# Antibody substitutions against a mycobacterial DUF4178 domain-containing protein

Target sequence: MRGSVTFREGPFVWWEHLLEGGDQPIWFSVEEDDGRLELAMWITRKDVPLRPGDPYVVDGAMFHETERGRASYTTEGTTGLPAGGEMEFVDCTNEDETVLLSFERWAPDMPWEVSTGKAVSPGELTVYAAPPPSPA

Starting antibody Fv: VH: QVQLQQSAAELARPGASVKMSCKASGYTFTDYAMHWIKQRPGQGLEWIGYISPDNGNTEYNQKFRDKTTLTADKSSSTAYMQLSSLTSEDSAVYYCARKLIFRSFLYYWGQGTLVTVSA VL: QAVVTQESALTTSPGETVTLTCRSSTGAVGEDYYANWVQEKPDHLFTGLIGGTSNRLPGVPARFSGSLIGDKAALTITGAQTEDEAIYFCALYTKRVRVFGGGTKLTVL

A model of the two together, with the target as the first chain:
Amino acid sequence: MRGSVTFREGPFVWWEHLLEGGDQPIWFSVEEDDGRLELAMWITRKDVPLRPGDPYVVDGAMFHETERGRASYTTEGTTGLPAGGEMEFVDCTNEDETVLLSFERWAPDMPWEVSTGKAVSPGELTVYAAPPPSPA
Amino acid sequence: QVQLQQSAAELARPGASVKMSCKASGYTFTDYAMHWIKQRPGQGLEWIGYISPDNGNTEYNQKFRDKTTLTADKSSSTAYMQLSSLTSEDSAVYYCARKLIFRSFLYYWGQGTLVTVSA
Amino acid sequence: QAVVTQESALTTSPGETVTLTCRSSTGAVGEDYYANWVQEKPDHLFTGLIGGTSNRLPGVPARFSGSLIGDKAALTITGAQTEDEAIYFCALYTKRVRVFGGGTKLTVL
Repeated sequence: MRGSVTFREGPFVWWEHLLEGGDQPIWFSVEEDDGRLELAMWITRKDVPLRPGDPYVVDGAMFHETERGRASYTTEGTTGLPAGGEMEFVDCTNEDETVLLSFERWAPDMPWEVSTGKAVSPGELTVYAAPPPSPA
Repeated sequence: QVQLQQSAAELARPGASVKMSCKASGYTFTDYAMHWIKQRPGQGLEWIGYISPDNGNTEYNQKFRDKTTLTADKSSSTAYMQLSSLTSEDSAVYYCARKLIFRSFLYYWGQGTLVTVSA
Repeated sequence: QAVVTQESALTTSPGETVTLTCRSSTGAVGEDYYANWVQEKPDHLFTGLIGGTSNRLPGVPARFSGSLIGDKAALTITGAQTEDEAIYFCALYTKRVRVFGGGTKLTVL
């Protein structure tokens, strides 16, 4: 795990962890809800020139927005992101909830970054990431 | 498409028990908790609790802890709610519901099961 | 334990703007809770409208919007239509706590 981002929005906290992958960086998101871990794997899509508000068609699939908002964040390790600040996000899914699409802007003067993702089962954890870091 | 199909209406006598079902389709049943909600006429909605079908874990609103039992059958993708020791206060419509992916609010709702308790 | 309060009934006319409110007896929406708005039409037809206090859910008409007014959640219908006659429930929630209001019956005449 090369780096991490901690997000805060109101009463909610969640994490994204940057993993060393083969040919491209992989992000791993972690959130707890209903006593369960909600996990997803993400790939940055520099090939997708969409912005929030465009028609969301990626890889031949249609997506719709599920949430947009702002969160404060802090970073650890090597992420290529600012050390902390306020970020904006727009989250989307396709009709059957099998693929995720996300837009993130890490500062007002930065471009939107586009990612696609999918939910990860607990059995896949040992392939992609260590457990979330403890306070050290 | 996510669908939650609930069992037919129930007519029961005071002191009896009823068990209703919620069959899920269009998604992986074990990936989401199933929530249950009570609606009495003119009384609004009350959250009863949830079951995680993956591991069987439950959480109940304290008001309903001694009234309800939530179970799930992974092989049939069906969640169940049993109400015990029925009284007239249990006459209501009961809904199963599921949250939207990675969100904390209920989005997908079943059509409801009417329970009528009469002497 | 929190009690969630909504107006019991409101009346509006087609084309008018109407705002429904939702408050907690404990805590504040935005700081302590998110709000979820759900519409109930006849035959127990429930449709989610707003989640995360202000996020319009998939398929919801643009005339519906969610916001904060002070420490309350608000649902605004801009240009109400006769089909908007329904009962509107607010749920205030965290990851572990979920409390519904009594609902607001909206009449559109």

The site on this Mycobacterium protein is largely acidic. It includes the turn carrying target D33 and D34, the nearby R36, a stretch from E9 to F12, the strand from H64 to R68, and a loop bearing E97. Structures and binding changes are all computed from modelled interfaces, not measured. Numbering is sequential along each chain, and each mutant is compared with the baseline, the best design up to that point.

## Heavy-chain Y32H + light-chain Y34F

This mutant is predicted to bind much more tightly than the starting design. In CDR-L1, light-chain Y34 hydrogen-bonds to target E9 and lies against E9 and F12. Phenylalanine gives up the hydrogen bonding but covers the whole target stretch of E9, G10, P11 and F12, a largely nonpolar surface that plausibly suits a plain aromatic ring. Heavy-chain position 32 only grazes target R36 and E97 with either side chain. The light-chain change is the more visible, but neither is tested alone. Both enter the baseline.

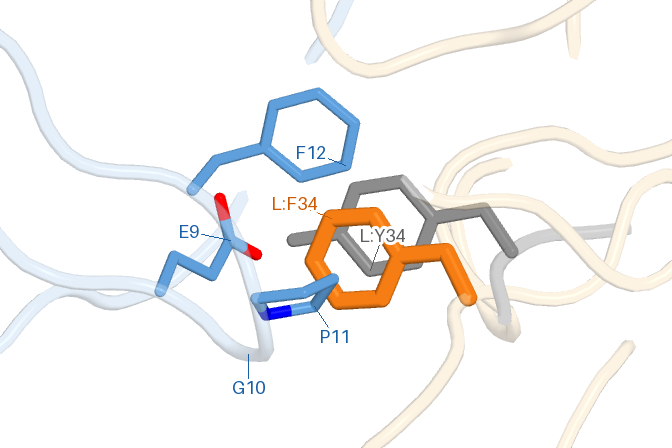
Light-chain Y34F beside target E9, G10, P11 and F12, with the old side chain in gray, the new one in orange and target residues in blue. Here and below, any dashes link polar atoms that lie close in one sampled model; only those that persist from model to model count as bonds in the text.

## Heavy-chain K99R

Heavy-chain K99R ranks worse. The CDR-H3 lysine forms salt bridges with target D33 and D34, and arginine keeps them while pressing more closely against D33. The contacts do not explain the decline, although the broader guanidinium group may fit this turn less well. The baseline keeps lysine.

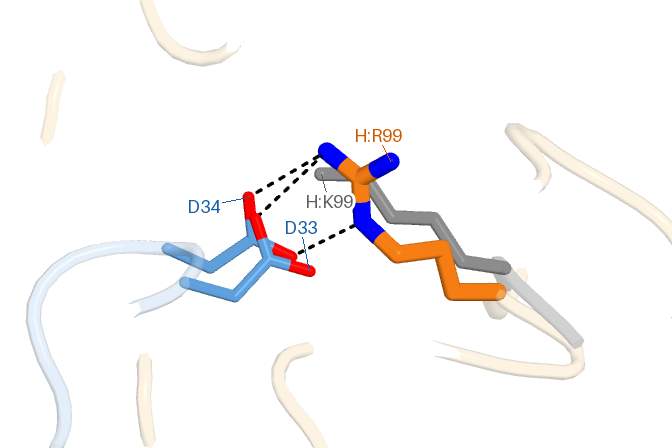
Heavy-chain K99R with target D33 and D34.

## Light-chain F34W + K95R

Predicted binding is much weaker with light-chain F34W + K95R. Tryptophan still meets target E9, P11 and F12 but misses G10. In CDR-L3, K95 rests on target F12 and hydrogen-bonds to the E32 backbone, whereas arginine here makes only glancing contact. Heavy-chain I101 also leaves target E67, and heavy-chain F102 leaves F12 and W14. Two larger side chains may crowd the area around target F12, and neither is retained.

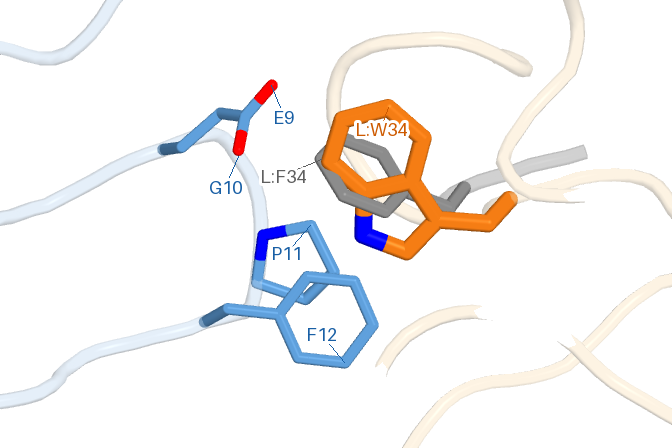
Light-chain F34W with target E9, G10, P11 and F12.

## Light-chain P58F

The light-chain P58F mutant ranks far worse. Both side chains touch target H64, so the local contact offers little explanation. Farther away, heavy-chain F102 loses target F12 and W14 and meets E38, while heavy-chain Y50 and I101 gain G35 and T66. Replacing a compact, rigid proline with a bulky ring may shift how the antibody sits. Proline stays.

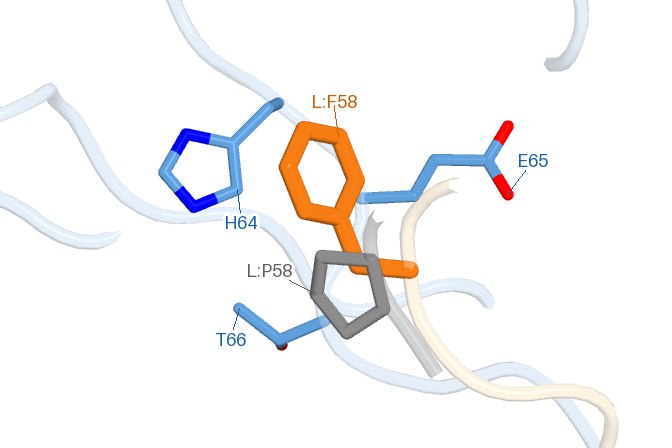
Light-chain P58F with target H64, E65 and T66.

## Heavy-chain F102T

With heavy-chain F102T, the antibody is predicted to bind more tightly. The CDR-H3 phenylalanine lies against target F12, W14, E31 and D33. Threonine keeps all but W14 and adds hydrogen bonds to D33 and E38. A small hydroxyl-bearing residue probably suits these carboxylates better than a ring that cannot hydrogen-bond to them. Heavy-chain I101 also gains target T66, while heavy-chain R103 loses a salt bridge to D91. F102T joins the baseline.

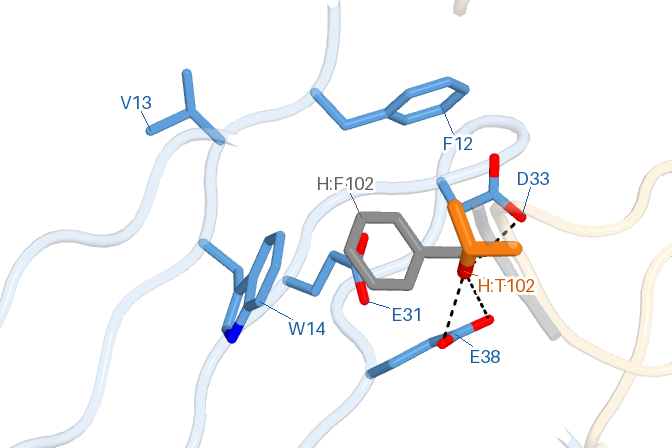
Heavy-chain F102T with target F12, V13, W14, E31, D33 and E38.

## Light-chain Y93L + T94V

Light-chain Y93L + T94V is predicted to bind far more weakly. In CDR-L3, Y93 contacts target F12 and T94 contacts P11. Leucine meets P11 instead of F12, and valine has no stable target contact. Heavy-chain T102 also loses F12 and its hydrogen bond to target D33, and light-chain F34 loses G10. The cluster around target F12 appears to loosen, though the two effects cannot be separated. The baseline is unchanged.

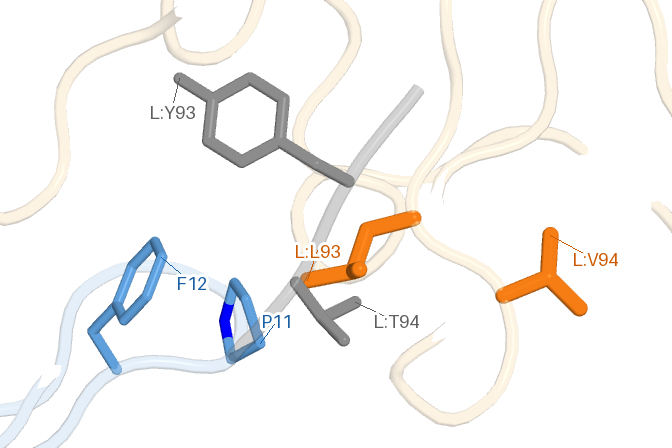
Light-chain Y93L + T94V with target P11 and F12.

## Heavy-chain Y27G

Heavy-chain Y27G ranks much worse. This CDR-H1 tyrosine only brushes target E97, and glycine makes no steady contact. The larger changes are indirect: heavy-chain R98 loses its salt bridge to E97, and heavy-chain D31 comes close to that like charge. Heavy-chain L100 and T102 lose target T66 and F12, respectively. The tyrosine probably supports the loop's shape, which flexible glycine cannot do, and it is kept.

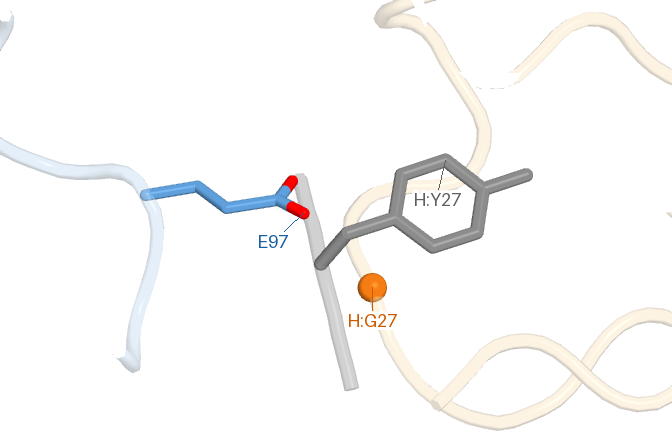
Heavy-chain Y27G with target E97.

## Heavy-chain I101L + light-chain D32M

This pair is predicted to weaken binding greatly. Leucine at heavy-chain 101 touches target T66 and E67 just as isoleucine does, and light-chain position 32 stays at the fringe of target P11. Elsewhere, heavy-chain T102 loses its hydrogen bond to target D33 and light-chain F34 loses G10. Altered loop geometry is possible, but the direct contacts do not identify a cause. Both substitutions are dropped.

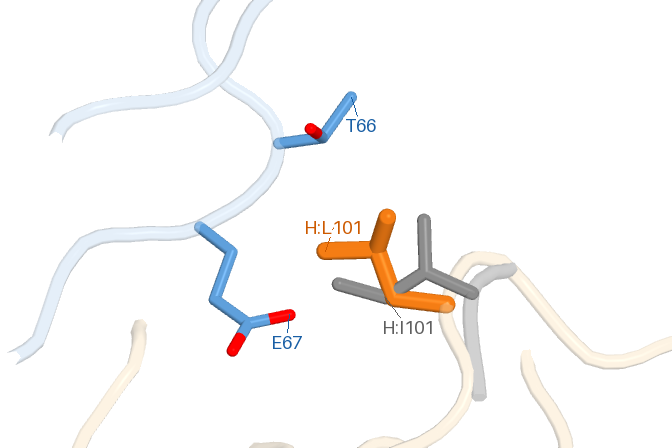
Heavy-chain I101L with target T66 and E67.

## Heavy-chain N55F + light-chain F34P

The combination ranks worse than the baseline. In CDR-H2, heavy-chain N55 hydrogen-bonds to the backbone of target G35; phenylalanine cannot, and finds no lasting contact. Proline at light-chain 34 reaches only P11 of the stretch that the ring covered. Light-chain Y93 and heavy-chain T102 both lose target F12, and T102 loses its hydrogen bond to D33. New contacts from heavy-chain R103 to target E31 and D91 apparently do not compensate. Neither substitution is carried forward.

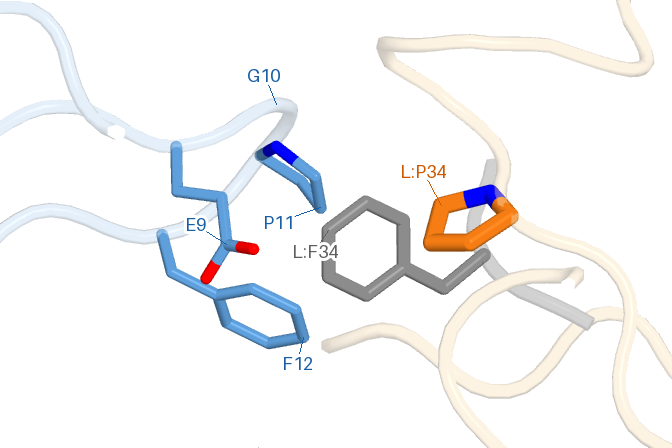
Light-chain F34P with target E9, G10, P11 and F12.

## Heavy-chain D54E + I101V

Tighter binding is predicted for heavy-chain D54E + I101V. In CDR-H2, glutamate preserves the salt bridge to target R36, with less close packing than aspartate. Valine keeps target E67 but gives up T66. Heavy-chain Y50 gains target G35, while heavy-chain S52 loses R36 and a hydrogen bond to the D34 backbone. The longer acid may reach R36 more comfortably, but the contacts do not clearly account for the gain or assign it to either substitution. Both become part of the baseline.

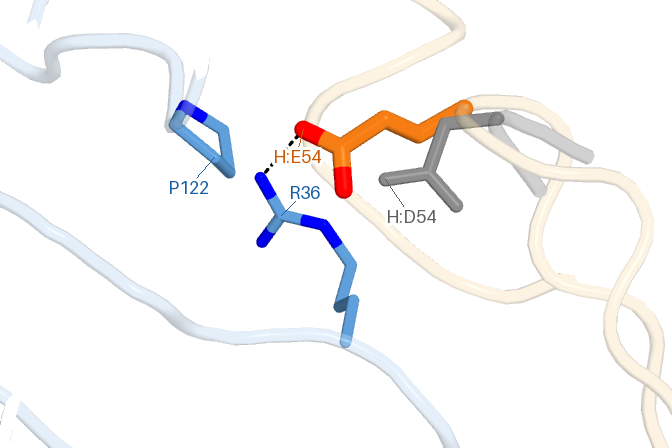
Heavy-chain D54E with target R36 and P122.

## Light-chain Y33F

Light-chain Y33F ranks about the same. Either ring only skims target P11, so the hydroxyl seems to contribute little to the interface. The baseline retains tyrosine.

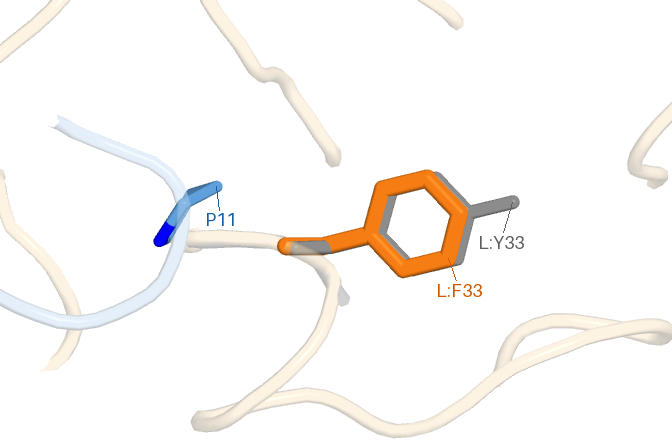
Light-chain Y33F with target P11.

## Light-chain Y93K

The light-chain Y93K mutant is predicted to bind much more weakly. Lysine trades the tyrosine's contact with target F12 for a salt bridge to D33. Heavy-chain T102 loses F12 and its own hydrogen bond to D33, and heavy-chain R103 no longer lies against target E67. Together with the earlier leucine mutant, this suggests that an aromatic ring against F12 matters more here than an added charge, even on an acidic target. Y93 remains.

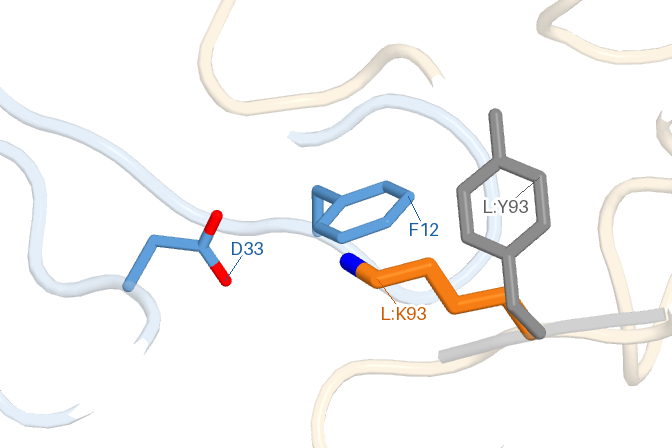
Light-chain Y93K with target F12 and D33.

## Heavy-chain V101I + light-chain K95G

This mutant ranks far below the baseline. Restoring isoleucine at heavy-chain 101 recovers target T66. Glycine at light-chain 95 loses both the contact with target F12 and the hydrogen bond to the E32 backbone, leaving only a faint touch on P11. Heavy-chain R98 loses its salt bridge to target E97, and heavy-chain T102 loses F12 and the D33 hydrogen bond. Because earlier baselines carried isoleucine, removal of the lysine is the likelier cause, though it is not isolated. Neither change is kept.

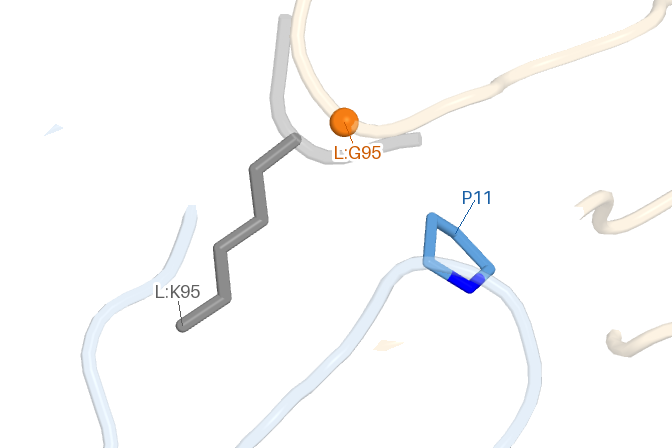
Light-chain K95G with target P11, the old binder laid onto the new pose.

## Light-chain K95R

On its own, light-chain K95R leaves predicted binding essentially unchanged. Arginine keeps target F12 and the E32 backbone hydrogen bond, and adds a hydrogen bond to the V13 backbone and a salt bridge to E31. These extra contacts bring no evident benefit, and lysine stays. The result points to tryptophan, or the pairing, as the problem in light-chain F34W + K95R, although the baseline has since changed.

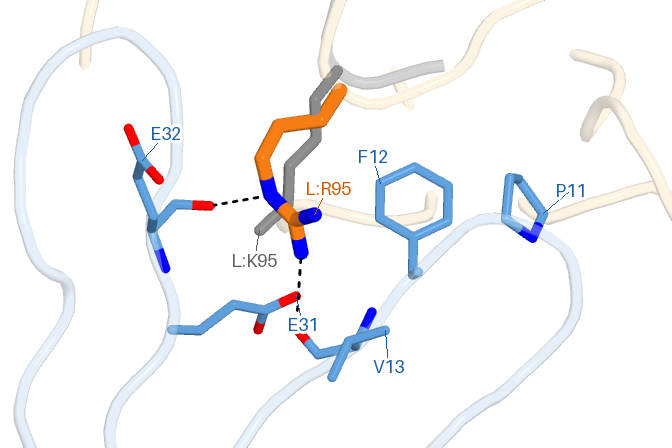
Light-chain K95R with target P11, F12, V13, E31 and E32.

## Heavy-chain T102I + light-chain P58R

A large drop in predicted binding follows this pair. Isoleucine at heavy-chain 102 lies against target E31, D33 and E38, but lacks threonine's hydrogen bonding and loses F12. Arginine at light-chain 58 leaves target H64 for a salt bridge with E97. Heavy-chain V101 loses target E67, and light-chain N55 loses its hydrogen bond to the R68 backbone. Either substitution could be responsible, since earlier single mutants favor both threonine and proline over phenylalanine at these positions. Both are discarded.

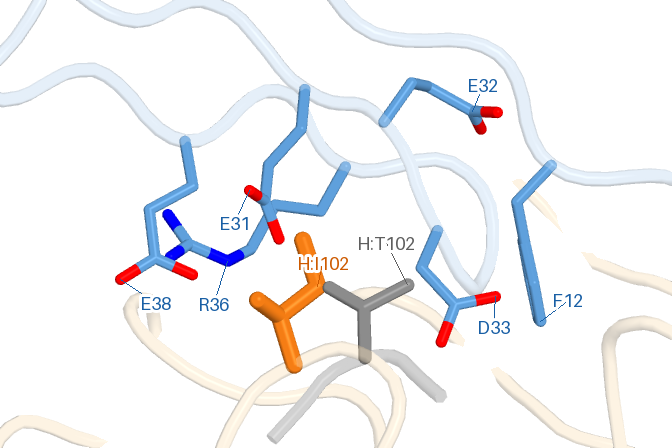
Heavy-chain T102I with target F12, E31, E32, D33, R36 and E38.

## Heavy-chain S52A + Y108W

Heavy-chain S52A + Y108W ranks level with the baseline. Position 52 is now marginal to target D34 and R36, as is position 108 to E97, with either the old or the new residue. Both positions appear to tolerate these changes, which are not adopted.

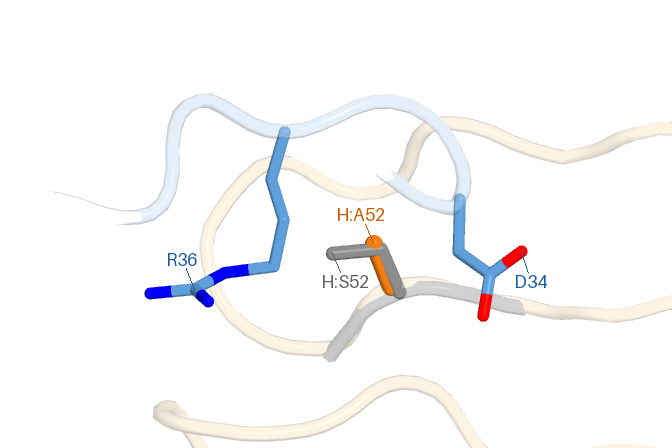
Heavy-chain S52A with target D34 and R36.

## Final design and target preferences

The best design carries heavy-chain Y32H + D54E + I101V + F102T and light-chain Y34F. It ranks far better than the start, and its interface is predicted with confidence.

Final antibody Fv: VH: QVQLQQSAAELARPGASVKMSCKASGYTFTDHAMHWIKQRPGQGLEWIGYISPENGNTEYNQKFRDKTTLTADKSSSTAYMQLSSLTSEDSAVYYCARKLVTRSFLYYWGQGTLVTVSA VL: QAVVTQESALTTSPGETVTLTCRSSTGAVGEDYFANWVQEKPDHLFTGLIGGTSNRLPGVPARFSGSLIGDKAALTITGAQTEDEAIYFCALYTKRVRVFGGGTKLTVL

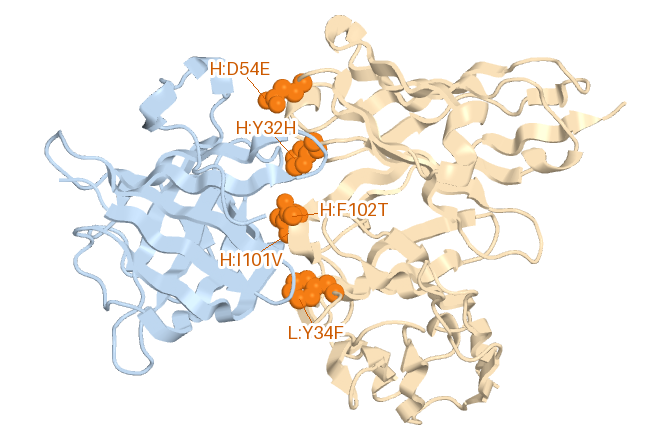
The final complex, with the target in pale blue, the binder in pale orange and side chains that differ from the start as orange spheres.

Around target P11 and F12, the predictions favor aromatic rings at light-chain 34 and 93, specifically phenylalanine and tyrosine, with a long basic side chain, lysine or arginine, at light-chain 95.

At target D33, D34 and E38, they favor lysine over arginine at heavy-chain 99 and a small hydrogen-bonding threonine at heavy-chain 102. Heavy-chain H35 and light-chain R98 also engage D34, while heavy-chain R98 pairs with target E97 and heavy-chain R103 with E9, E31 and E67, although these residues are never varied. The best design also offers an acid at heavy-chain 54 to target R36, asparagine at heavy-chain 55 to the G35 backbone, and valine at heavy-chain 101 to E67.

The predictions disfavor glycine at heavy-chain 27, bulky replacements for light-chain P58, and exchanging the light-chain Y93 ring for a salt bridge. Many weaker-ranking mutants lose contacts with target F12 or the heavy-chain T102 hydrogen bond to D33, so preserving that arrangement appears more useful than adding contacts elsewhere.